The target, an HTH domain-containing protein from Bacillota (possibly just one domain of it): MLKNLNYDTQNVTQSEGQNDGQKLKPSDRREKIIEIIKNNPKITSYDLSKQFNVTDRTIKRDLKVLTDKKIIKYVGCAKDGHWEFKQ

The starting binder, a nanobody, numbered sequentially rather than by an antibody scheme: DVQLVESGGGLVQPGGSLRLSCAASGFTSPPLVMGWFRQAPGKEREFIGAIKVFFGRTFYAVSVKGRFTISRDNSKNTLYLQMNSLRPEDTAVYYCAASETLSLSRSSFAYWGQGTLVTVSS

Predicted complex (target, then binder):
Amino acid sequence: MLKNLNYDTQNVTQSEGQNDGQKLKPSDRREKIIEIIKNNPKITSYDLSKQFNVTDRTIKRDLKVLTDKKIIKYVGCAKDGHWEFKQ
Amino acid sequence: DVQLVESGGGLVQPGGSLRLSCAASGFTSPPLVMGWFRQAPGKEREFIGAIKVFFGRTFYAVSVKGRFTISRDNSKNTLYLQMNSLRPEDTAVYYCAASETLSLSRSSFAYWGQGTLVTVSS
Repeated sequence: MLKNLNYDTQNVTQSEGQNDGQKLKPSDRREKIIEIIKNNPKITSYDLSKQFNVTDRTIKRDLKVLTDKKIIKYVGCAKDGHWEFKQ
Repeated sequence: DVQLVESGGGLVQPGGSLRLSCAASGFTSPPLVMGWFRQAPGKEREFIGAIKVFFGRTFYAVSVKGRFTISRDNSKNTLYLQMNSLRPEDTAVYYCAASETLSLSRSSFAYWGQGTLVTVSS
């Protein structure tokens, strides 16, 4: 039986806790951010904060974690840059 | 173009061990999930396990948990499957697969290797 597949499928469909009551664990949110960046490298922290219904500060913390782990890197100037993957 | 190439298959006795490799090339950015499937003659392709590439979390089918270990070499973009305590029912063609999504559903895996045969027999 493939219980791990069922678990991940259920996680992907969860959408509860619109503010500080987030249903996604920080690690799960960070993986979703990676998926979003693959499809939209110019996405802003503001856009992500709206998608996840969390503060901009929370998203900036997430992006800093991903950057410190050398998963992503911001390239270009602050107004016209984009995210790239380092691996 | 994306390529996944498995290697390391062969004939091994019951109780033995074998390590499979999957060399990945052609991705413009790393896939989100890489995994292993197997298909025995006359059976449907079966999920073995997967790794979420960026944070390294692994997932295993109940049938192989504790005996098989998935790992990935970040520098070489190579996925491994260490198979221990092999049994005749582990005989199958083993496939490497990759997904651009976080889902572990079989249909989410868009990229597949050609497979490598593992035979467990005395």

The site is mostly helical, with the target's charged E31, E35 and K38 beside a hydrophobic patch of I34, I71 and F85. From the binder's CDR1, S29 and the backbone of P30 hydrogen-bond to K38, while L32 rests against E35 and K38. From CDR2, K52 forms a salt bridge with E31, F54 covers the patch, and F55 lies alongside. From CDR3, E100 pairs with K38, L102 leans on the helix around E31, and L104 reaches the target's L5.

Every structure and every effect on binding described here comes from computation, not experiment. Each mutant is compared with the parent sequence, the best design up to that point.

L32R, in CDR1, ranks far worse than the parent sequence. The leucine lies against the target's E35 and K38, and with arginine no reliable complex emerges. Arginine might have paired with E35, but it probably brings too much length and charge into a close-packed spot beside K38.

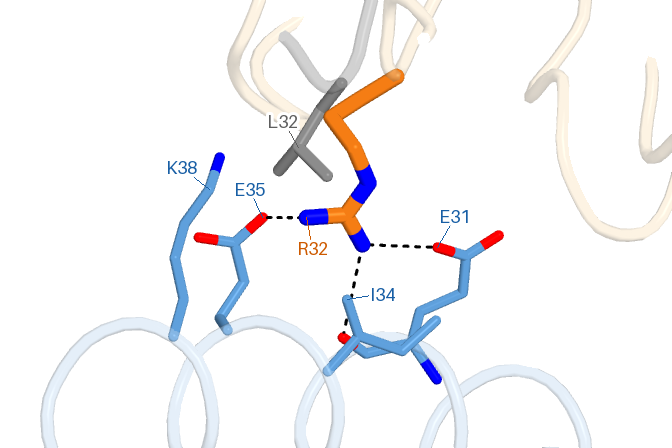
L32R beside target E31, I34, E35 and K38, with the old side chain in gray, the new one in orange and target residues in blue. In every panel, a dashed line is a polar contact in that particular model; the text counts only contacts that most of the models share.

In CDR3, L102G gives a large predicted loss. The leucine covers the target's E31, K32 and E35, whereas the glycine mutant cannot be placed with confidence. Glycine removes that packing surface and makes a loop more flexible, and either could contribute.

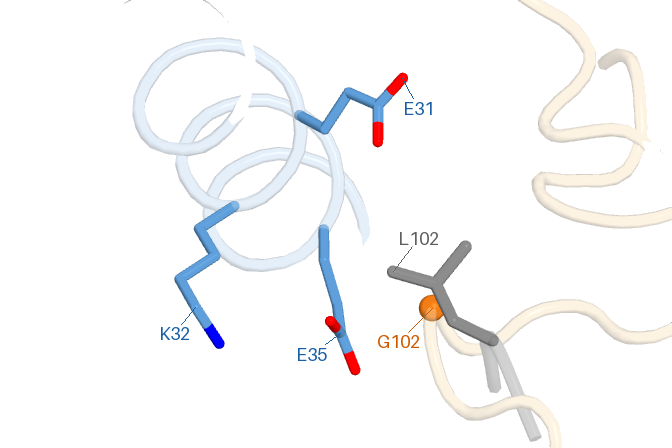
L102G with target E31, K32 and E35.

The CDR2 mutation F54R ranks lower. Phenylalanine sits on the target's I34, I71 and F85. The mutant docks differently, with arginine keeping I34, leaving the other two, and forming a salt bridge to E31 while coming close to the positive K38. The new ion pair apparently cannot pay for the lost hydrophobic contact and the likely repulsion.

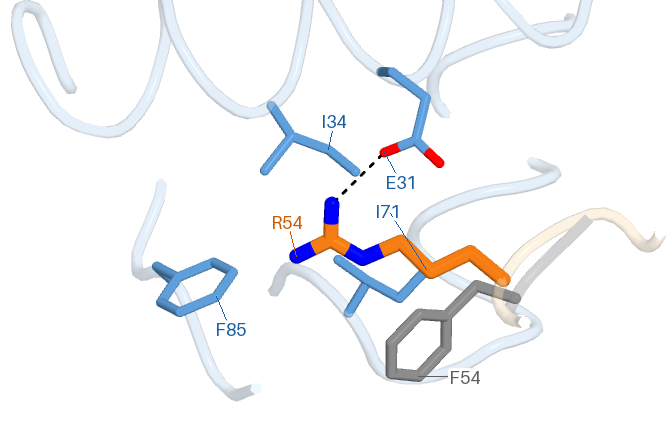
F54R with target E31, I34, I71 and F85, the old binder laid onto the new pose.

Next door, F55Y ranks worse. Both rings touch the target's S27, R30 and E31, but as the pose shifts, tyrosine trades K69 and I71 for I34 and L66 and hydrogen-bonds to R30. Accommodating the hydroxyl may draw the ring out of a better seat.

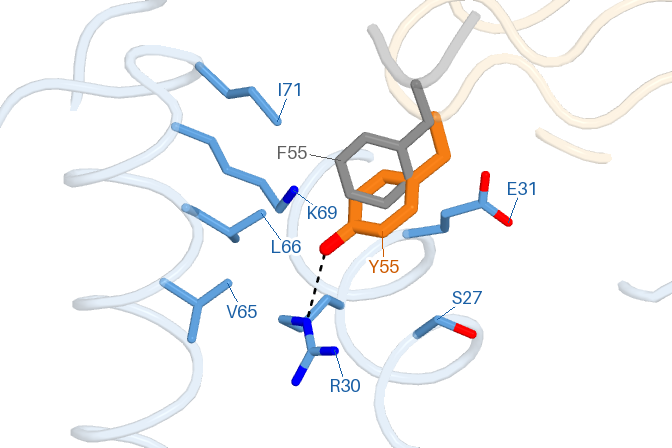
F55Y among target S27, R30, E31, L66, K69 and I71.

L102V ranks better and becomes the parent sequence. Valine still packs against the target's E31 and K32, and now meets E35 through a backbone hydrogen bond. In the adjusted pose, the binder's T101 settles against E35, while F55 leaves the target's S27. Given the glycine result, a reasonable reading is that this position needs some hydrocarbon, and that a compact, branched side chain lets the backbone approach the helix.

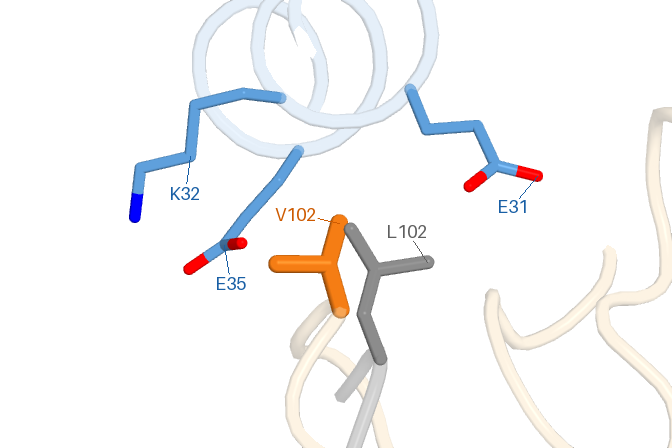
L102V with target E31, K32 and E35.

On this background, L32Q ranks far lower. Leucine now touches the target's I34 as well as E35 and K38. Glutamine keeps those neighbors and adds a hydrogen bond to the backbone of E31, but the binder moves: its F54 comes against K38, and its S29 loses the hydrogen bond to that lysine. That loss, together with the cost of taking an amide out of water, may outweigh the new bond.

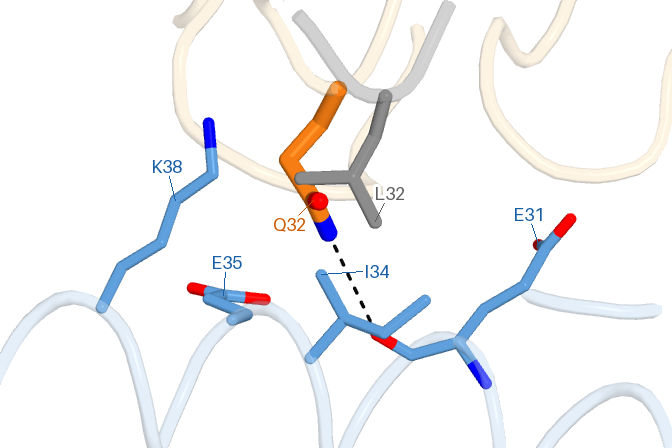
L32Q beside target E31, I34, E35 and K38.

S29Q brings a predicted loss. Either residue touches the target's F85, but the pose shifts and glutamine does not reproduce serine's hydrogen bond to K38. The longer side chain probably puts its polar end past the useful position.

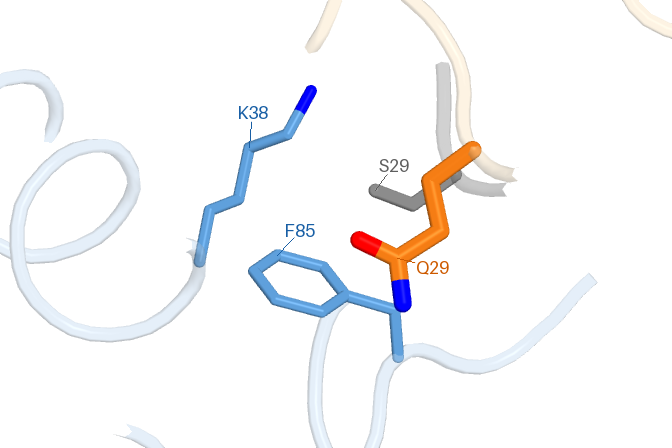
S29Q with target K38 and F85.

The L32D mutant ranks far worse. No trustworthy pose replaces the one in which leucine lies on the target's I34, E35 and K38. Although K38 could attract an aspartate, E35 would repel it, and it offers I34 little. With positive, neutral polar and negative replacements all faring badly, the position appears to need a nonpolar surface.

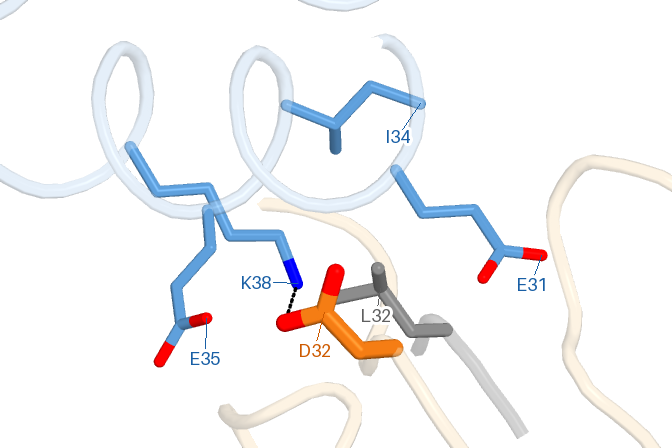
L32D beside target E31, I34, E35 and K38.

A large predicted loss follows from K52G in CDR2. The lysine both lies along the target's E31 and forms a salt bridge with it, and without it the docking becomes uncertain. The ion pair is a plausible anchor, though glycine may also loosen the loop.

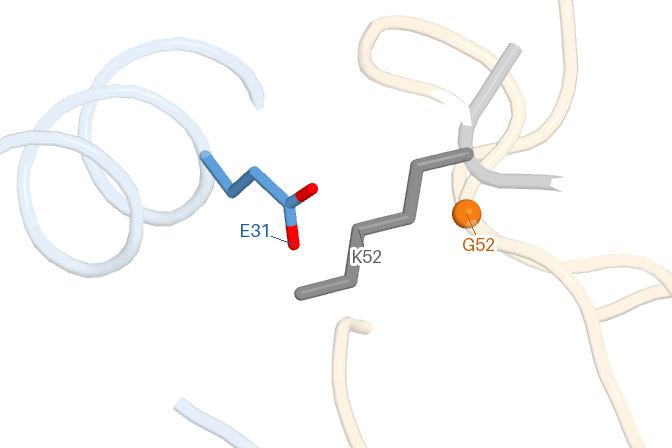
K52G opposite target E31.

T101N, in CDR3, ranks lower. Threonine rests against the target's E35, which asparagine only grazes, and the backbone hydrogen bond from the binder's V102 to E35 disappears. The shifted pose brings binder F47 onto target Y7 and binder F54 onto target K38, evidently without compensating. Threonine's branched side chain may help hold this stretch of loop against the helix.

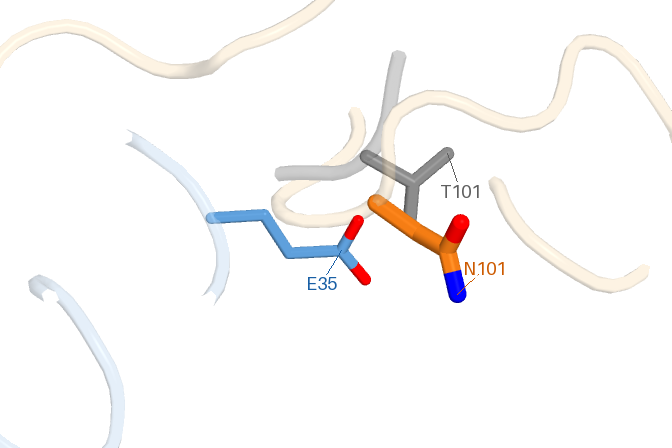
T101N next to target E35.

With F55L, the design ranks far worse. In the parent sequence, the ring contacts the target's R30, E31, L66, K69 and I71. Leucine picks up I34 but no longer reaches L66 or K69. The effect spreads to the other loops, where binder S29, L32 and T101 lose their packing against target F85, I34 and E35, respectively. This suggests that the ring helps set the angle of the whole nanobody.

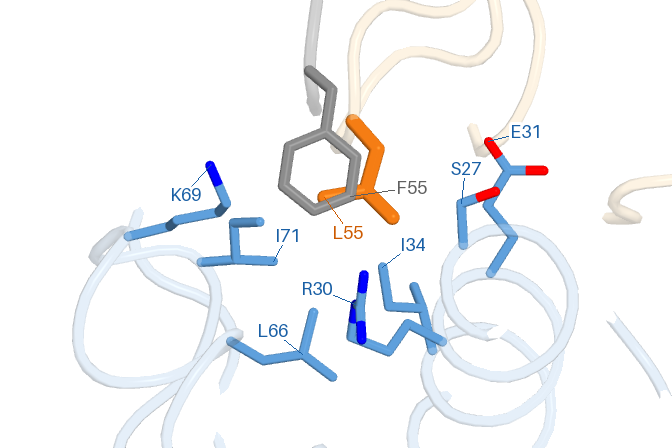
F55L among target R30, E31, I34, L66, K69 and I71.

F55W is also a large predicted loss. Where phenylalanine fits between the target's R30, E31, L66, K69 and I71, tryptophan yields no dependable model, perhaps because the indole is too big. Taken with tyrosine and leucine, this points to a site that selects for shape as well as hydrophobicity.

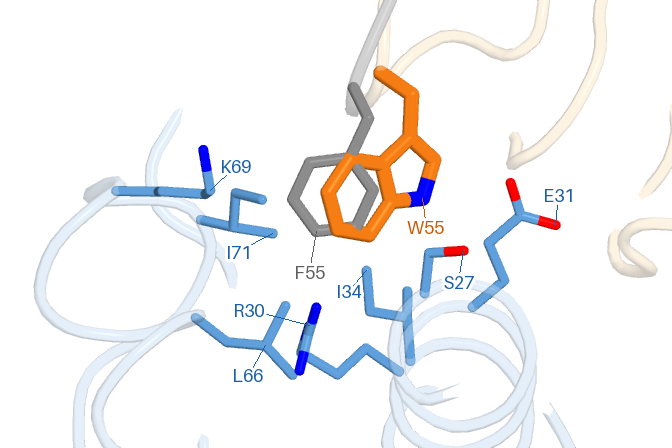
F55W among target R30, E31, I34, L66, K69 and I71.

F59S ranks worse. The binder's F59 touches target D8 in the starting design, but it has no consistent partner in the current parent sequence, and neither does serine. The pose shifts, but the contacts do not explain the result.

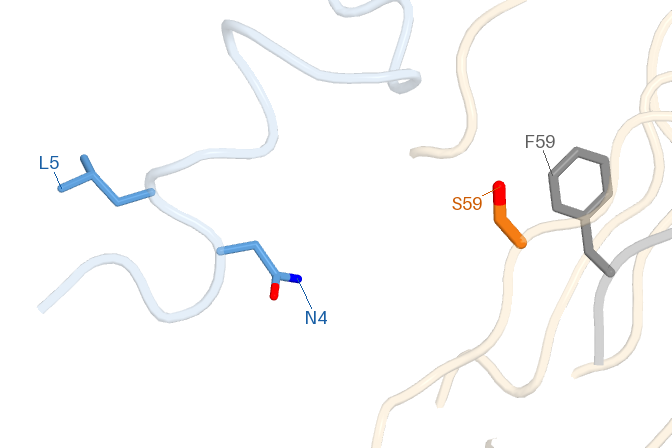
F59S with target N4 and L5.

The F54I mutant ranks far lower. Isoleucine touches the same target residues as phenylalanine, I34, I71 and F85, so the visible differences lie elsewhere. As the binder shifts, its V102 gains packing on target E35, but its L32 leaves I34, its F55 leaves L66, and its E100 loses the salt bridge to K38. Reaching the patch with a shorter, branched side chain seems to pull the other contacts out of register.

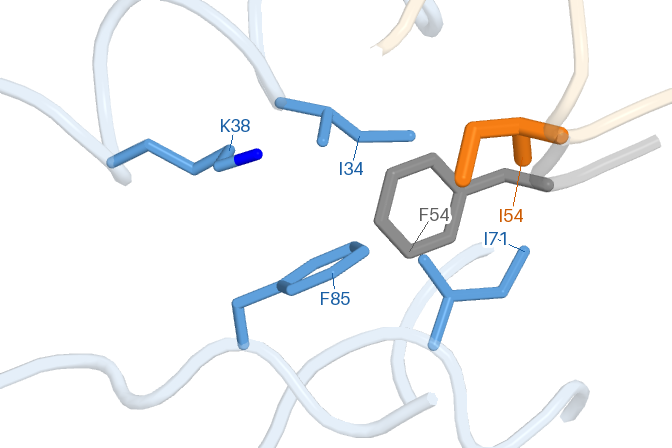
F54I with target I34, K38, I71 and F85.

Back in CDR1, S29E gives a predicted loss. Glutamate keeps the contact with the target's F85, but in the shifted pose it neither retains serine's hydrogen bond to K38 nor forms a salt bridge. As with glutamine, length is the likely problem, and a complementary charge does not rescue it.

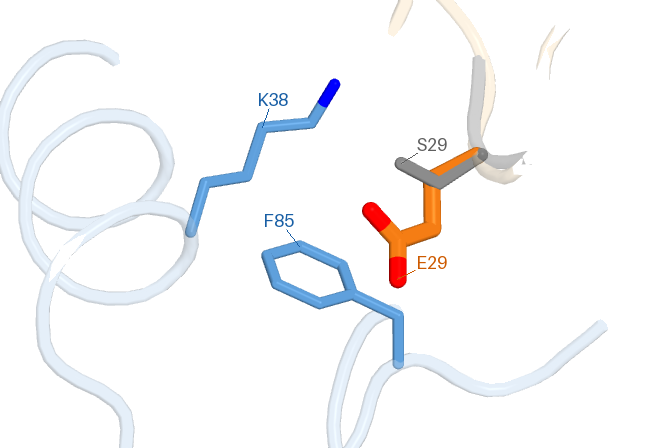
S29E with target K38 and F85, the old binder laid onto the new pose.

E100Y, in CDR3, ranks far worse. It removes the carboxylate that pairs with the target's K38, and the binder no longer has a well-defined position. Loss of the salt bridge is the simplest explanation, although the ring's bulk could matter too.

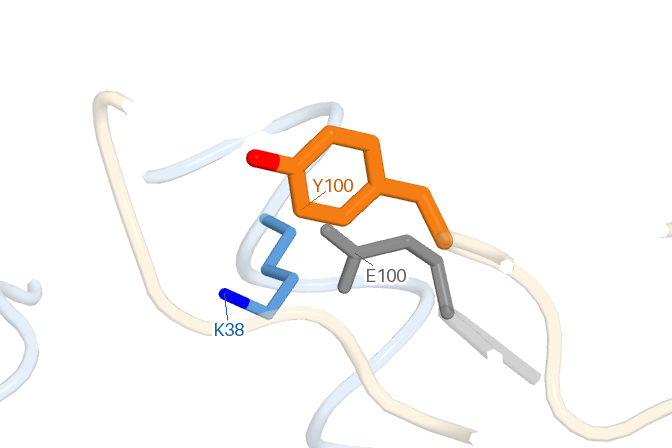
E100Y opposite target K38.

F54Y ranks higher and is kept. With a shift in pose, the ring stays on the target's I34 and I71, gives up F85, and now both packs against K38 and hydrogen-bonds to it. Unlike arginine or isoleucine, tyrosine preserves the aromatic surface, and its hydroxyl seems well suited to the boundary between a hydrophobic patch and a lysine.

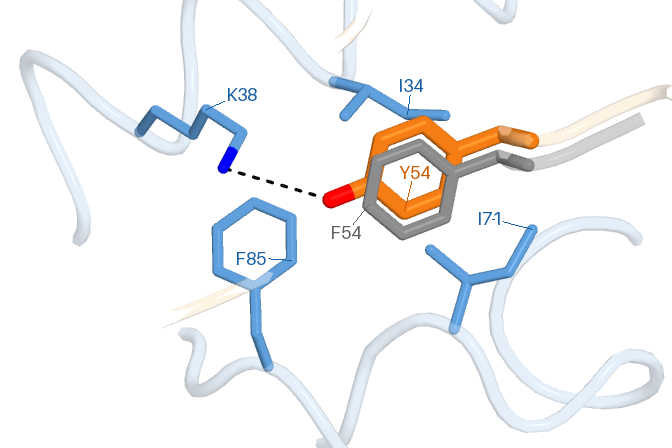
F54Y with target I34, K38, I71 and F85.

The best design of the run carries L102V and F54Y. It ranks far better than the starting nanobody, and its predicted interface is of moderate confidence.

Its sequence: DVQLVESGGGLVQPGGSLRLSCAASGFTSPPLVMGWFRQAPGKEREFIGAIKVYFGRTFYAVSVKGRFTISRDNSKNTLYLQMNSLRPEDTAVYYCAASETVSLSRSSFAYWGQGTLVTVSS

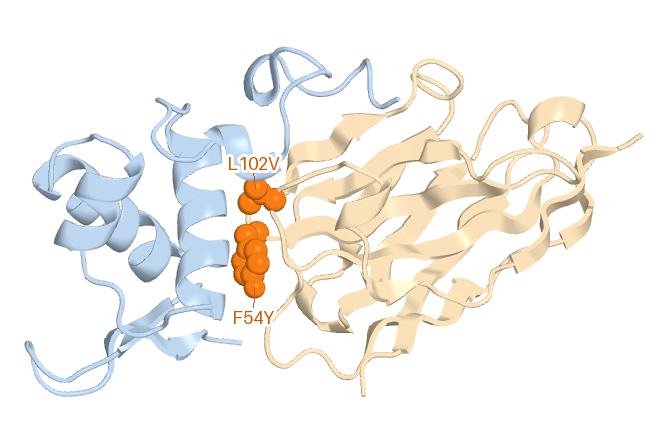
The whole final complex, with the target in pale blue, the binder in pale orange, and the side chains changed by F54Y and L102V as orange spheres.

The predictions favor a binder that engages the target's helix from E31 to K38 with all three loops. Target K38 is the hub, and is best met by a short hydrogen-bonding serine at binder position 29, the backbone of P30, a tyrosine at 54 and an acidic side chain at 100. Target E31 calls for the lysine at 52. Between these polar anchors, the models prefer closely fitted packing: leucine at 32 against target I34, E35 and K38, the ring at 54 over target I34 and I71, and phenylalanine at 55 reaching target L66 and K69. In CDR3, threonine at 101 and valine at 102 give the preferred fit against target E35.

The changes to avoid, on these predictions, are polar or charged residues at binder position 32, longer polar side chains at 29, loss of the ring at 54, a different size or an added hydroxyl at 55, glycine at 52 or 102, tyrosine at 100 and asparagine at 101. The binder's F59 is worth keeping even without a clear contact. A new hydrogen bond or salt bridge is not enough by itself, since several lower-ranking mutants make one; the predicted gains come where it is added with the existing polar anchors and most of the packing intact.